Antibody design against Gypsy retrotransposon integrase-like protein 1

The binder covers a surface of strands and adjoining loops on Gypsy retrotransposon integrase-like protein 1 from Plakobranchidae, shown here as what may be a single domain. All structures and changes in binding come from computation, not measurement.

Target sequence: MVPRVPLEKVPLVDFPFKRVALDIVGPINPPSEAGHRFILTLIDYATRYAEAVPLRKIDTETVAEALVDIYSRLGVPEEVLSDQGTQFMSDCMKEVCRLLGIK

Starting antibody Fv: VH: QVKLVESGGGVVQPGRSLRLSCEASGFNGPVYHDHWVRQAPGKGLEWVAVILNIDGGTYYADSVKGRFTISRDNSKNTVFMQMDSLRAEDTAVYYCHRIEYRRNSQLHYWGQGTLVTVSS VL: DIQMTQSPSTLSASVGDRVTITCRASQSISNNLAWYQQKAGKAPKLLIYKASTLYSGVPSRFSGSGSETDFTLTISSLQPDDVATYYCQQTEDVPWTFGQGTKVEIK

Here is the predicted structure of the unmutated complex.
């Protein structure tokens, strides 16, 4: 008699770069040799892999270009979590979509 | 939690060299700077040098420029300080100090210190 | 180089007293000022950074205030565990200079 096996939870397969946390760090003293005082950080929830991209300034275009660079190497995440202002993040995401030619 | 352990201190004659190591264990976020801070016996704290993890940039106190070199081996999570042309006034406990930067906060880690004595 | 001048050099107070230590920068450092506590034979510990931000795990009786050139560390009610030497450090520009230190003692 084979006992009824309890349903295992289907593994919640958290794909690499499905969910990422995004933050901007700075201003930092001293600046980098190239004069950067801000750093965009992106951390993957699944792998804990981190990206750190120096920024000269914090505006929608600069942040979006950095994100596009990351996404072109690693793929576009399904979910981006950030404590940045919601309007700023929305503008950045719109610019990312424009630069990648989607939606 | 990050732990820092310095090594490489000792007693040397003036004009000689020492190499200090600071080995980090544990994981921290991607943005941090590593500093050396020294304290002569019975004296206050003195900032010596920094290396930035993001691009390897370095800065030095004037008292050590040209004689000390800070460097990093990322594969070993270790910061070094090569100290050449040592002088009596370099006698101190040398601390390694890591500052991790986050969006709205900093995390600070200090090693236990390693003693360098420069005397004839 | 930015000079940091602490006062007093030594301070003696009773348990429960309000203690104030000051730090003056030779030029504006905005809020780029840290306070450290150091006990004999130990590495320094961060108390306050960015002039007024209390570091995690530091008792709330410690506070920092000031900006530009004049900064204050306050211990609202001195405890025996607070016997130590205190240093300010500017983090505006390299070299990141320290004040000369303030030794706090219990009467």
């Amino acid at each position: 008699m084979v006992p009824r096996v309890p349903l295992e939870k289907v593994p919640l397969v958290d794909f690499p770069f499905k969910r990422v946390a995004l933050d901007i760090v700075g201003p930092i003293n001293p600046p980098s040799e190239a004069g950067h005082r801000f750093i965009l950080t992106l951390i993957d929830y699944a792998t804990r892999y981190a990206e750190a991209v120096p920024l000269r300034k914090i505006d929608t275009e600069t942040v979006a270009e950095a994100l596009v660079d990351i996404y072109s190497r690693l793929g576009v995440p399904e979910e981006v979590l950030s404590d940045q202002g919601t309007q700023f993040m929305s503008d950045c995401m719109k610019e990312v979509c424009r630069l990648l030619g989607i939606k | 939690q990050v732990k820092l352990v310095e090594s490489g201190g000792g007693v040397v004659q003036p004009g000689r060299s020492l190499r200090l190591s600071c080995e980090a264990s544990g994981f921290n976020g991607p943005v941090y700077h590593d500093h050396w801070v020294r304290q002569a016996p019975g004296k206050g704290l003195e900032w010596v040098a920094v290396i930035l993890n993001i691009d390897g940039g370095t800065y030095y106190a004037d008292s050590v420029k040209g004689r000390f070199t800070i460097s990093r081996d990322n594969s070993k999570n270790t910061v070094f300080m090569q100290m050449d042309s040592l002088r009596a006034e370099d006698t101190a406990v040398y601390y390694c100090h890591r500052i991790e930067y986050r969006r709205n906060s900093q995390l600070h880690y200090w090693g236990q210190g390693t003693l360098v004595t420069v005397s004839s | 180089d930015i000079q940091m001048t602490q006062s007093p050099s030594t301070l003696s107070a009773s348990v429960g007293d309000r203690v104030t230590i000051t730090c003056r920068a030779s030029q504006s450092i905005s809020n780029n000022l840290a306070w450290y506590q150091q006990k004999a034979g130990k590495a320094p510990k961060l108390l306050i950074y960015k002039a007024s931000t209390l570091y995690s795990g530091v008792p709330s009786r410690f506070s920092g205030s000031g900006s530009e050139t004049d900064f204050t560390l306050t211990i609202s009610s001195l405890q025996p565990d607070d016997v130590a030497t205190y240093y300010c450090q500017q983090t505006e520009d390299v070299p990141w200079t320290f004040g000369q230190g303030t030794k706090v003692e219990i009467k």

H: and L: mark the binder's heavy and light chains, and unprefixed residues belong to the target. Numbering is sequential along each chain. Each round alters the template, meaning the best design so far.

Round 1. L:E92L replaces a glutamate that grazes Asn29. Is the variant an improvement over the template for binding the target? Prediction: No, it is on par. Leucine also just brushes Asn29, while L:Asn32 gains a hydrogen bond to it and H:Leu52 leaves Pro30. This peripheral position seems not to need its charge.

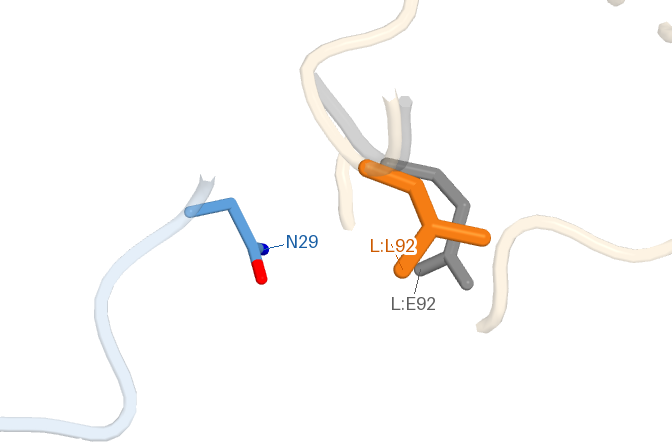
L:E92L beside Asn29, with the old side chain gray, the new one orange and the target blue. Throughout, dashed lines are the polar contacts of just the one model drawn; the description keeps to bonds found in a majority of the models.

Round 2. H:L52K, H:Y101R, H:R102Y and L:V94L come together. H:Leu52 and L:Val94 rest on Pro30, H:Tyr101 rests on Ile28, and H:Arg102 skims Val25. Is this variant expected to improve on the template? Prediction: No, it is a large step backward. No reliable bound arrangement emerges. Charges beside nonpolar Ile28 and Pro30 may be costly, though no replacement is isolated.

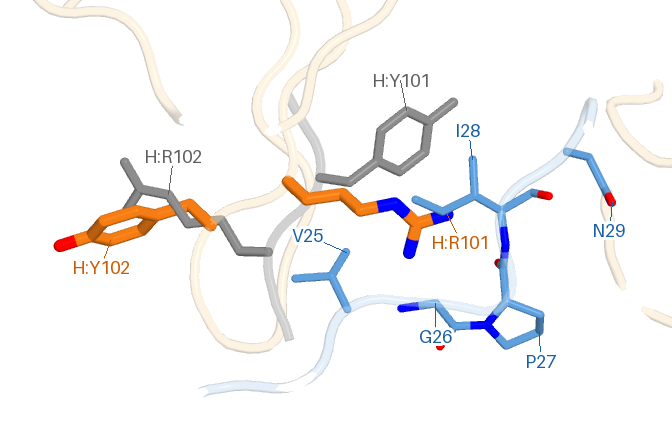
H:Y101R and H:R102Y, overlaid on the template's pose, near Val25 to Asn29.

Round 3. H:I54Y and H:Y101L change the residues lying against Ile39 and Ile28, respectively. Does the variant show enhanced affinity? Prediction: No, diminished. H:Tyr54 touches both isoleucines and hydrogen-bonds to the Pro30 backbone, and H:Leu101 still meets Ile28. The added contacts do not explain the decline.

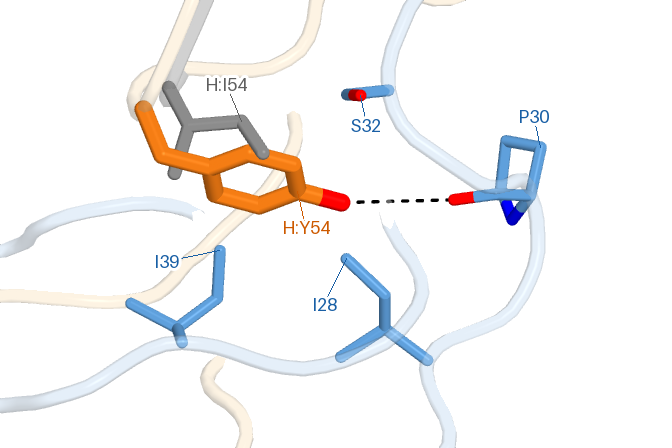
H:I54Y with Ile28, Pro30, Ser32 and Ile39.

Round 4. H:L52S and H:I54H put polar side chains where nonpolar ones touch Pro30 and Ile39. Is this an improvement for binding? Prediction: No, it is about level. Serine makes no lasting contact, but histidine stays on Ile39. Gains nearby, including H:Val31 against Val25, may offset losses such as the H:Tyr59 hydrogen bond to the Pro31 backbone.

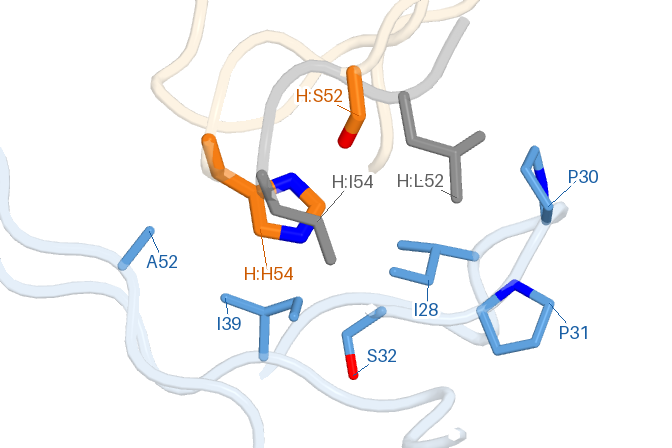
H:I54H and H:L52S near Ile28, Pro30, Ser32 and Ile39.

Round 5. The replacements are H:L52I, H:D55E, H:Y101N and L:N32E. H:Leu52 touches Pro30, H:Asp55 touches Ser32 and hydrogen-bonds to the Glu33 backbone, H:Tyr101 covers Ile28, and L:Asn32 grazes Asn29. Should the variant outdo the template? Prediction: No, it falls far behind. Its placement on the target is uncertain. Removing the ring from Ile28 or extending an acid toward Glu33 could each contribute.

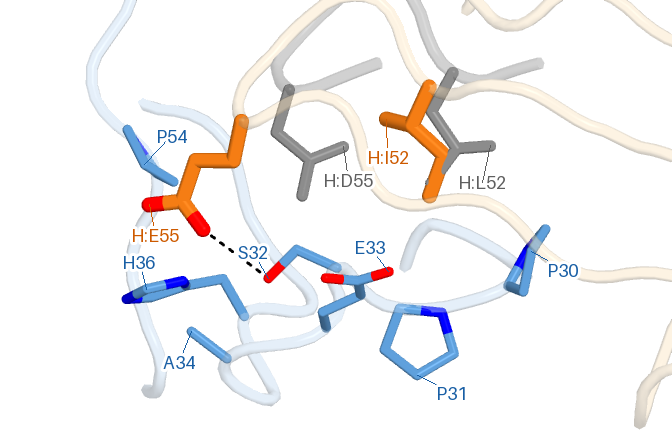
H:D55E and H:L52I near Pro30 to Ala34.

Round 6. H:V31I, H:H33Y, L:E92D and L:V94T are combined. H:Val31 sits on Ile39 and L:Val94 on Pro30, while H:His33 skims Ile28 to Pro30 and L:Glu92 brushes Asn29. Is affinity enhanced? Prediction: No, greatly diminished. Yet H:Ile31 adds Val25 and Thr41, H:Tyr33 presses on the loop and bonds to the Pro30 backbone, and the light-chain contacts persist. H:Pro30 loses Ala50, but the contacts hardly account for so large a drop.

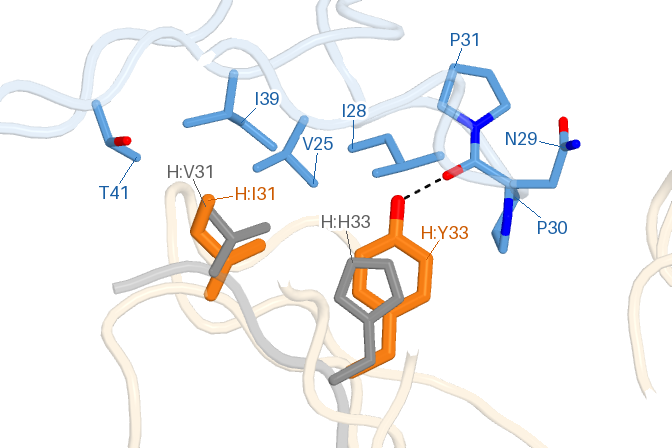
H:H33Y and H:V31I with Val25, Ile28 to Pro31, Ile39 and Thr41.

Round 7. H:L52V, H:I54L, H:Y59W and H:Y101W alter residues touching Pro30, Ile39, Pro30 again and Ile28, respectively; H:Tyr59 also bonds to the Pro31 backbone. Is the variant a better binder? Prediction: No, it is a step backward. H:Val52 shifts to Ser32, H:Leu54 touches Ser32 and Ile39, and H:Trp101 spans Ile28 and Asn29. H:Trp59 keeps Pro30 but drops the hydrogen bond. The cause cannot be assigned to any one change.

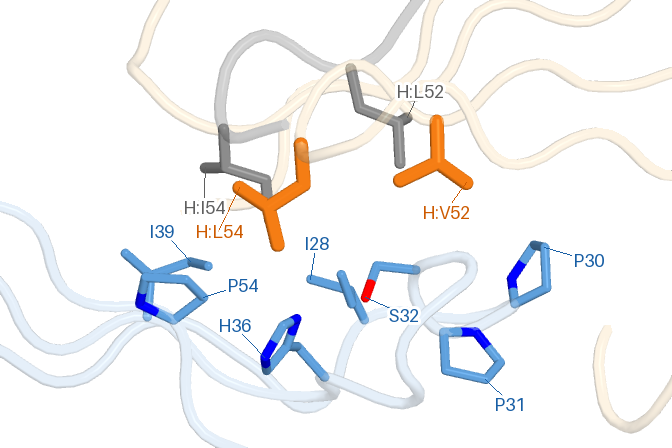
H:I54L and H:L52V near Pro30, Ser32 and Ile39.

Round 8. H:I54L, H:D55S, H:R103N and L:V94I come next. H:Ile54 meets Ile39, H:Asp55 meets Ser32 and Glu33, and L:Val94 meets Pro30. H:Arg103 lies along Asp23, Asp83 and Gln84, bonding to the Asp83 backbone. Is an improvement expected? Prediction: No, a major setback. The model finds no dependable complex. Asparagine lacks arginine's reach and charge, which plausibly matters at this acidic patch, though the other replacements may share the blame.

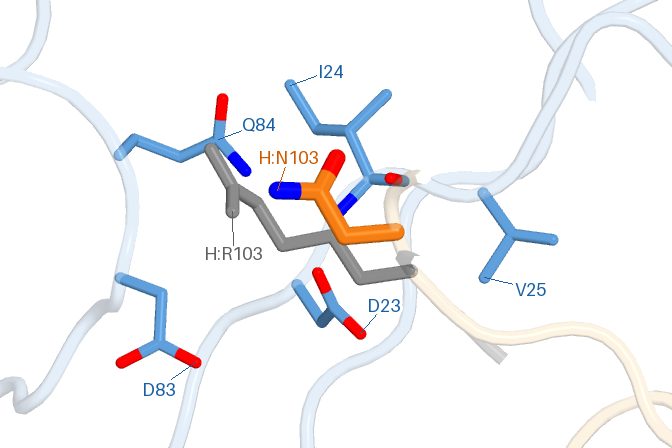
H:R103N with Asp23, Val25, Asp83 and Gln84.

Round 9. L:K50Y replaces a lysine in glancing contact with Pro27. Does the variant show enhanced affinity? Prediction: Yes, enhanced, and it becomes the template. Tyrosine hydrogen-bonds to the Pro27 backbone, perhaps because its rigid ring holds the hydroxyl in place. H:Pro30 gains Ile43, H:Val31 gains Val25 and H:His33 bonds to the Asn29 backbone, although H:Arg103 loses packing against both aspartates and L:Trp96 against Pro30.

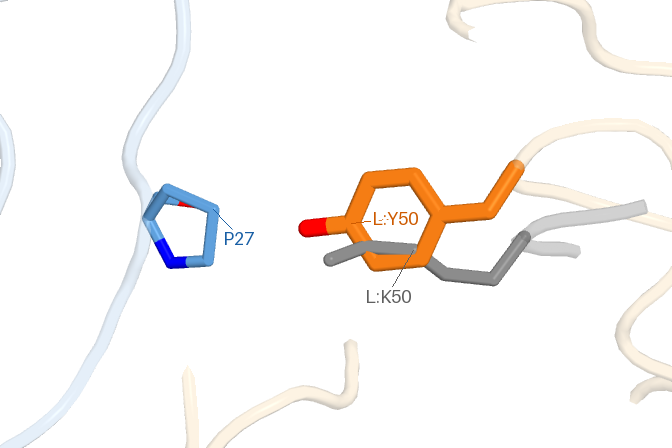
L:K50Y beside Pro27.

Round 10. H:F27G removes a ring that skims Arg48, and H:I54L reshapes a side chain now touching Ser32 and Ile39. Is this an improvement over the template? Prediction: No, it is much worse. Glycine holds no contact, leucine keeps only Ile39, and H:Pro30 loses Ile43 and Ala50. The phenylalanine may brace its own loop, but leucine could also be responsible.

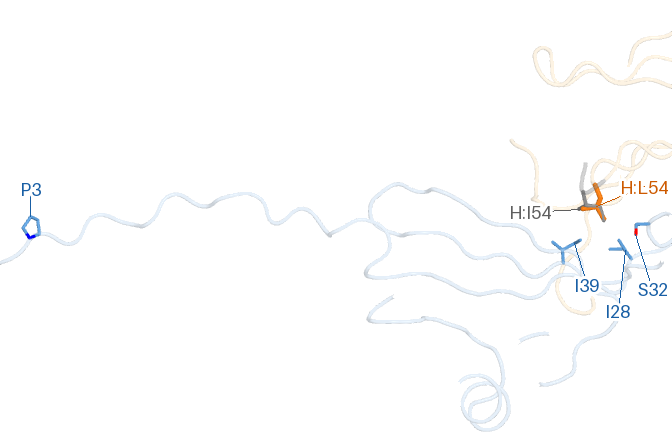
H:I54L with Pro3, Ile28, Ser32 and Ile39.

Round 11. L:T91Q changes a residue whose backbone hydrogen-bonds to Asn29. Should binding improve? Prediction: No, it weakens. The bond disappears, and glutamine only grazes Asn29. Compact, branched threonine probably helps position the backbone, so a side chain can matter without making the bond itself.

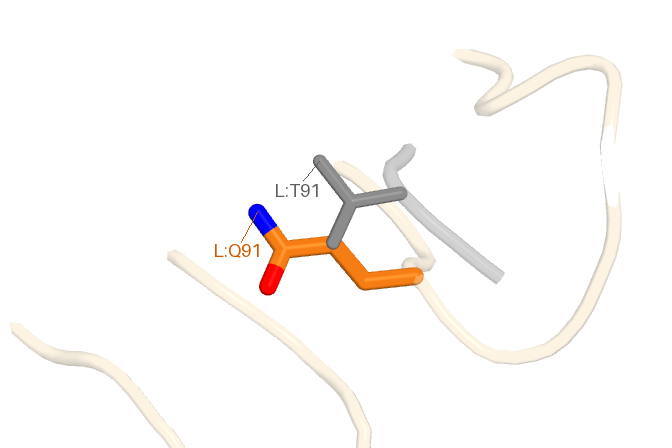
L:T91Q, with no target residue near enough to be drawn.

Round 12. H:V31M lengthens a side chain nestled against Val25 and Ile39. Is affinity enhanced? Prediction: No, diminished. Methionine keeps Ile39 but trades Val25 for Ile28, and neighboring H:Pro30 loses Ile43 and Ala50. Extra bulk here may lift the binder's loop off the strands.

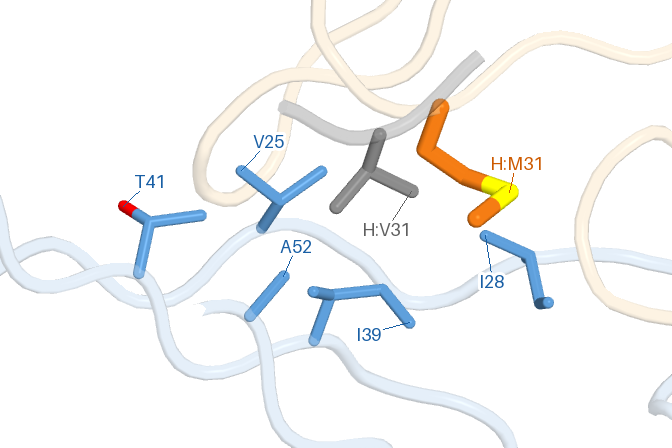
H:V31M with Val25, Ile28, Ile39, Thr41 and Ala52.

Round 13. H:N28P replaces an asparagine with no persistent target contact. Is the variant an improvement for binding? Prediction: No, it is a step backward. Proline makes no lasting contact either. H:Arg103 gains a salt bridge with Asp23, but H:Pro30 leaves Ala50, H:Tyr101 leaves Pro27 and H:Arg102 loses its backbone bond with Gly26. Proline's constrained backbone may shift how the antibody sits.

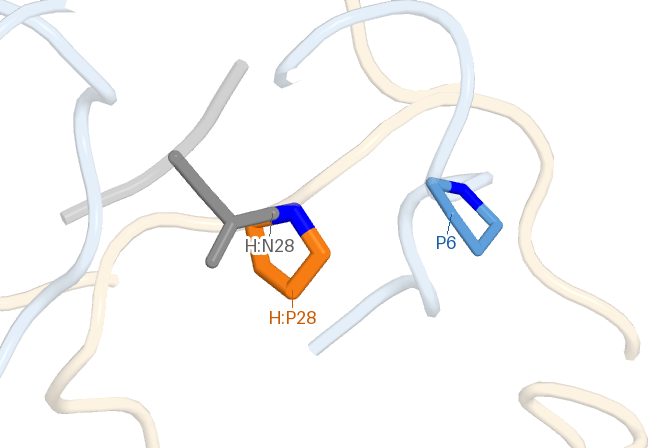
H:N28P near Pro6.

Round 14. L:W96R replaces a tryptophan lying against Asn29. Is the variant expected to surpass the template? Prediction: No, it falls far short. No trustworthy binding geometry is found. A flexible, charged chain is probably a poor substitute for a broad ring that supports the target's loop.

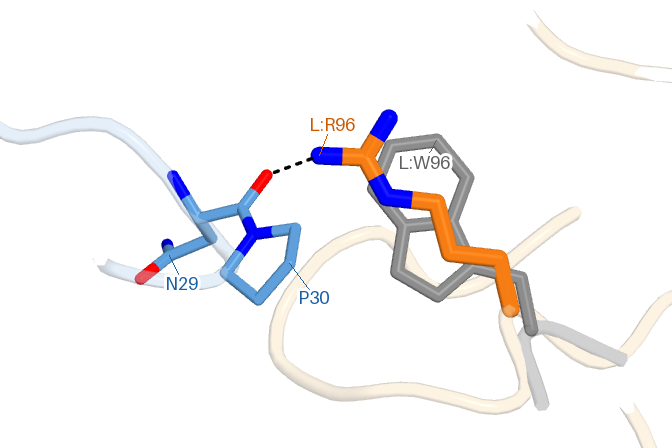
L:W96R with Asn29 and Pro30.

Round 15. H:P30M changes the residue covering Thr41, Ile43 and Ala50, and H:Y59V shrinks one resting on the target's Pro30. Does affinity increase? Prediction: Yes, and both replacements enter the template. Methionine retains all three partners, valine only brushes Pro30, and H:Arg103 loses a salt bridge with Asp83. Methionine may fill the largely nonpolar strand surface better, but neither replacement is tested alone.

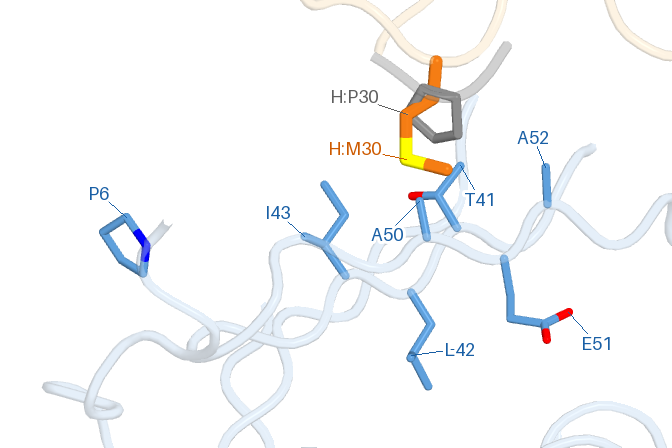
H:P30M with Thr41, Ile43, Ala50 and Ala52.

Round 16. H:V50W enlarges a valine that touches Pro30. Is this an improvement over the template? Prediction: No, it is far worse. The complex has no well-defined arrangement. Tryptophan may be hard to accommodate among this template's surrounding side chains.

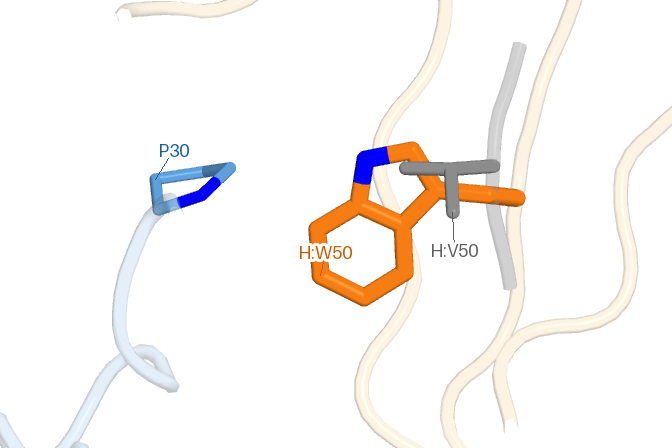
H:V50W beside Pro30.

Round 17. H:M30I, H:V50W, H:T58H and H:Y101W are combined. H:Met30 covers Thr41, Ile43 and Ala50, H:Val50 touches Pro30, and H:Thr58 has no stable contact. H:Tyr101 lies on Pro27 and Ile28 and bonds to the Asn29 backbone. Should binding improve? Prediction: Yes, and all four are carried forward. H:Ile30 keeps the strand contacts, H:Trp50 rests on Pro30, H:Trp101 spans Ile28 and Asn29, and H:His58 stays clear. H:Leu52 moves from Pro30 to Ile28 and Ser32, and H:His33 switches its bond from the Asn29 backbone to that of Pro30. Since H:V50W fares badly alone, its companions apparently allow a rearrangement that accommodates the ring.

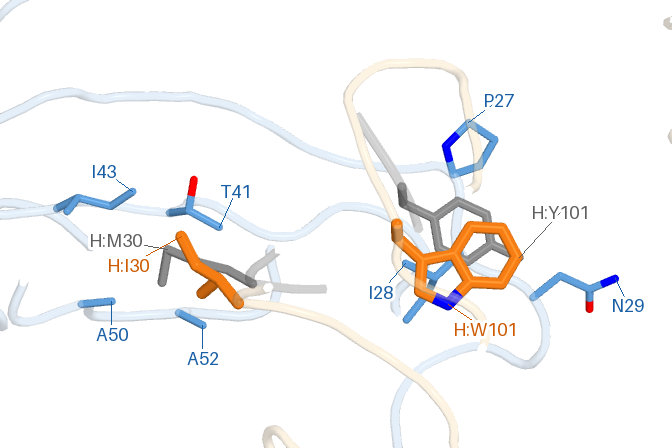
H:M30I and H:Y101W with Ile28, Asn29, Thr41, Ile43 and Ala50.

Round 18. H:D55S replaces an aspartate that touches Glu33 and bonds to its backbone despite their like charges. L:W96T replaces the ring against Asn29 and Pro30. Is affinity enhanced? Prediction: No, sharply diminished. No convincing complex results. Losing the tryptophan is a plausible cause, given round 14, but losing the aspartate's hydrogen bond may also count.

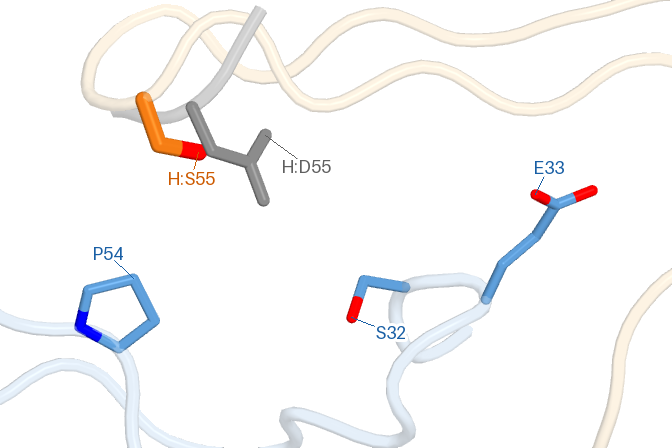
H:D55S with Ser32, Glu33 and Pro54.

The best design comes from round 17 and carries H:P30I, H:V50W, H:T58H, H:Y59V, H:Y101W and L:K50Y. It is predicted to bind far better than the starting antibody, with a confidently modelled interface.

Final sequence: VH: QVKLVESGGGVVQPGRSLRLSCEASGFNGIVYHDHWVRQAPGKGLEWVAWILNIDGGHVYADSVKGRFTISRDNSKNTVFMQMDSLRAEDTAVYYCHRIEWRRNSQLHYWGQGTLVTVSS VL: DIQMTQSPSTLSASVGDRVTITCRASQSISNNLAWYQQKAGKAPKLLIYYASTLYSGVPSRFSGSGSETDFTLTISSLQPDDVATYYCQQTEDVPWTFGQGTKVEIK

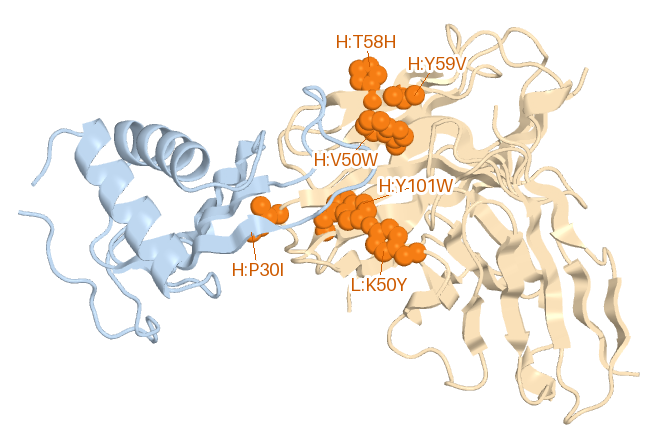
The final complex, with the target pale blue, the binder pale orange and side chains that differ from the start as orange spheres.

The predictions favor nonpolar cover on the target's strands: H:Ile30 over Thr41, Ile43 and Ala50, compact H:Val31 on Val25 and Ile39, and H:Ile54 on Ile39 and Ala52. Along Ile28 to Pro30 they favor broad rings, namely H:Trp101, L:Trp96 and H:His33, with H:Trp50 succeeding only alongside other changes.

Hydrogen bonds secure this packing. The backbones of H:Arg102 and H:Asn104 pair with Gly26, and that of L:Thr91 with Asn29. H:His33, H:Asp55 and H:Arg103 bond to the backbones of Pro30, Glu33 and Asp83, respectively. Tyrosine is preferred to lysine at L:50, although its bond to Pro27 is not evident in the final model.

The predictions argue against removing L:Trp96, lengthening H:Val31 or L:Thr91, and placing proline at H:28. More tentatively, since these changes are only tried in groups, they discourage positive charges against Ile28 and Pro30, leucine at H:54, and the loss of H:Phe27, H:Asp55 or H:Arg103. Extra contacts alone do not ensure better predicted binding.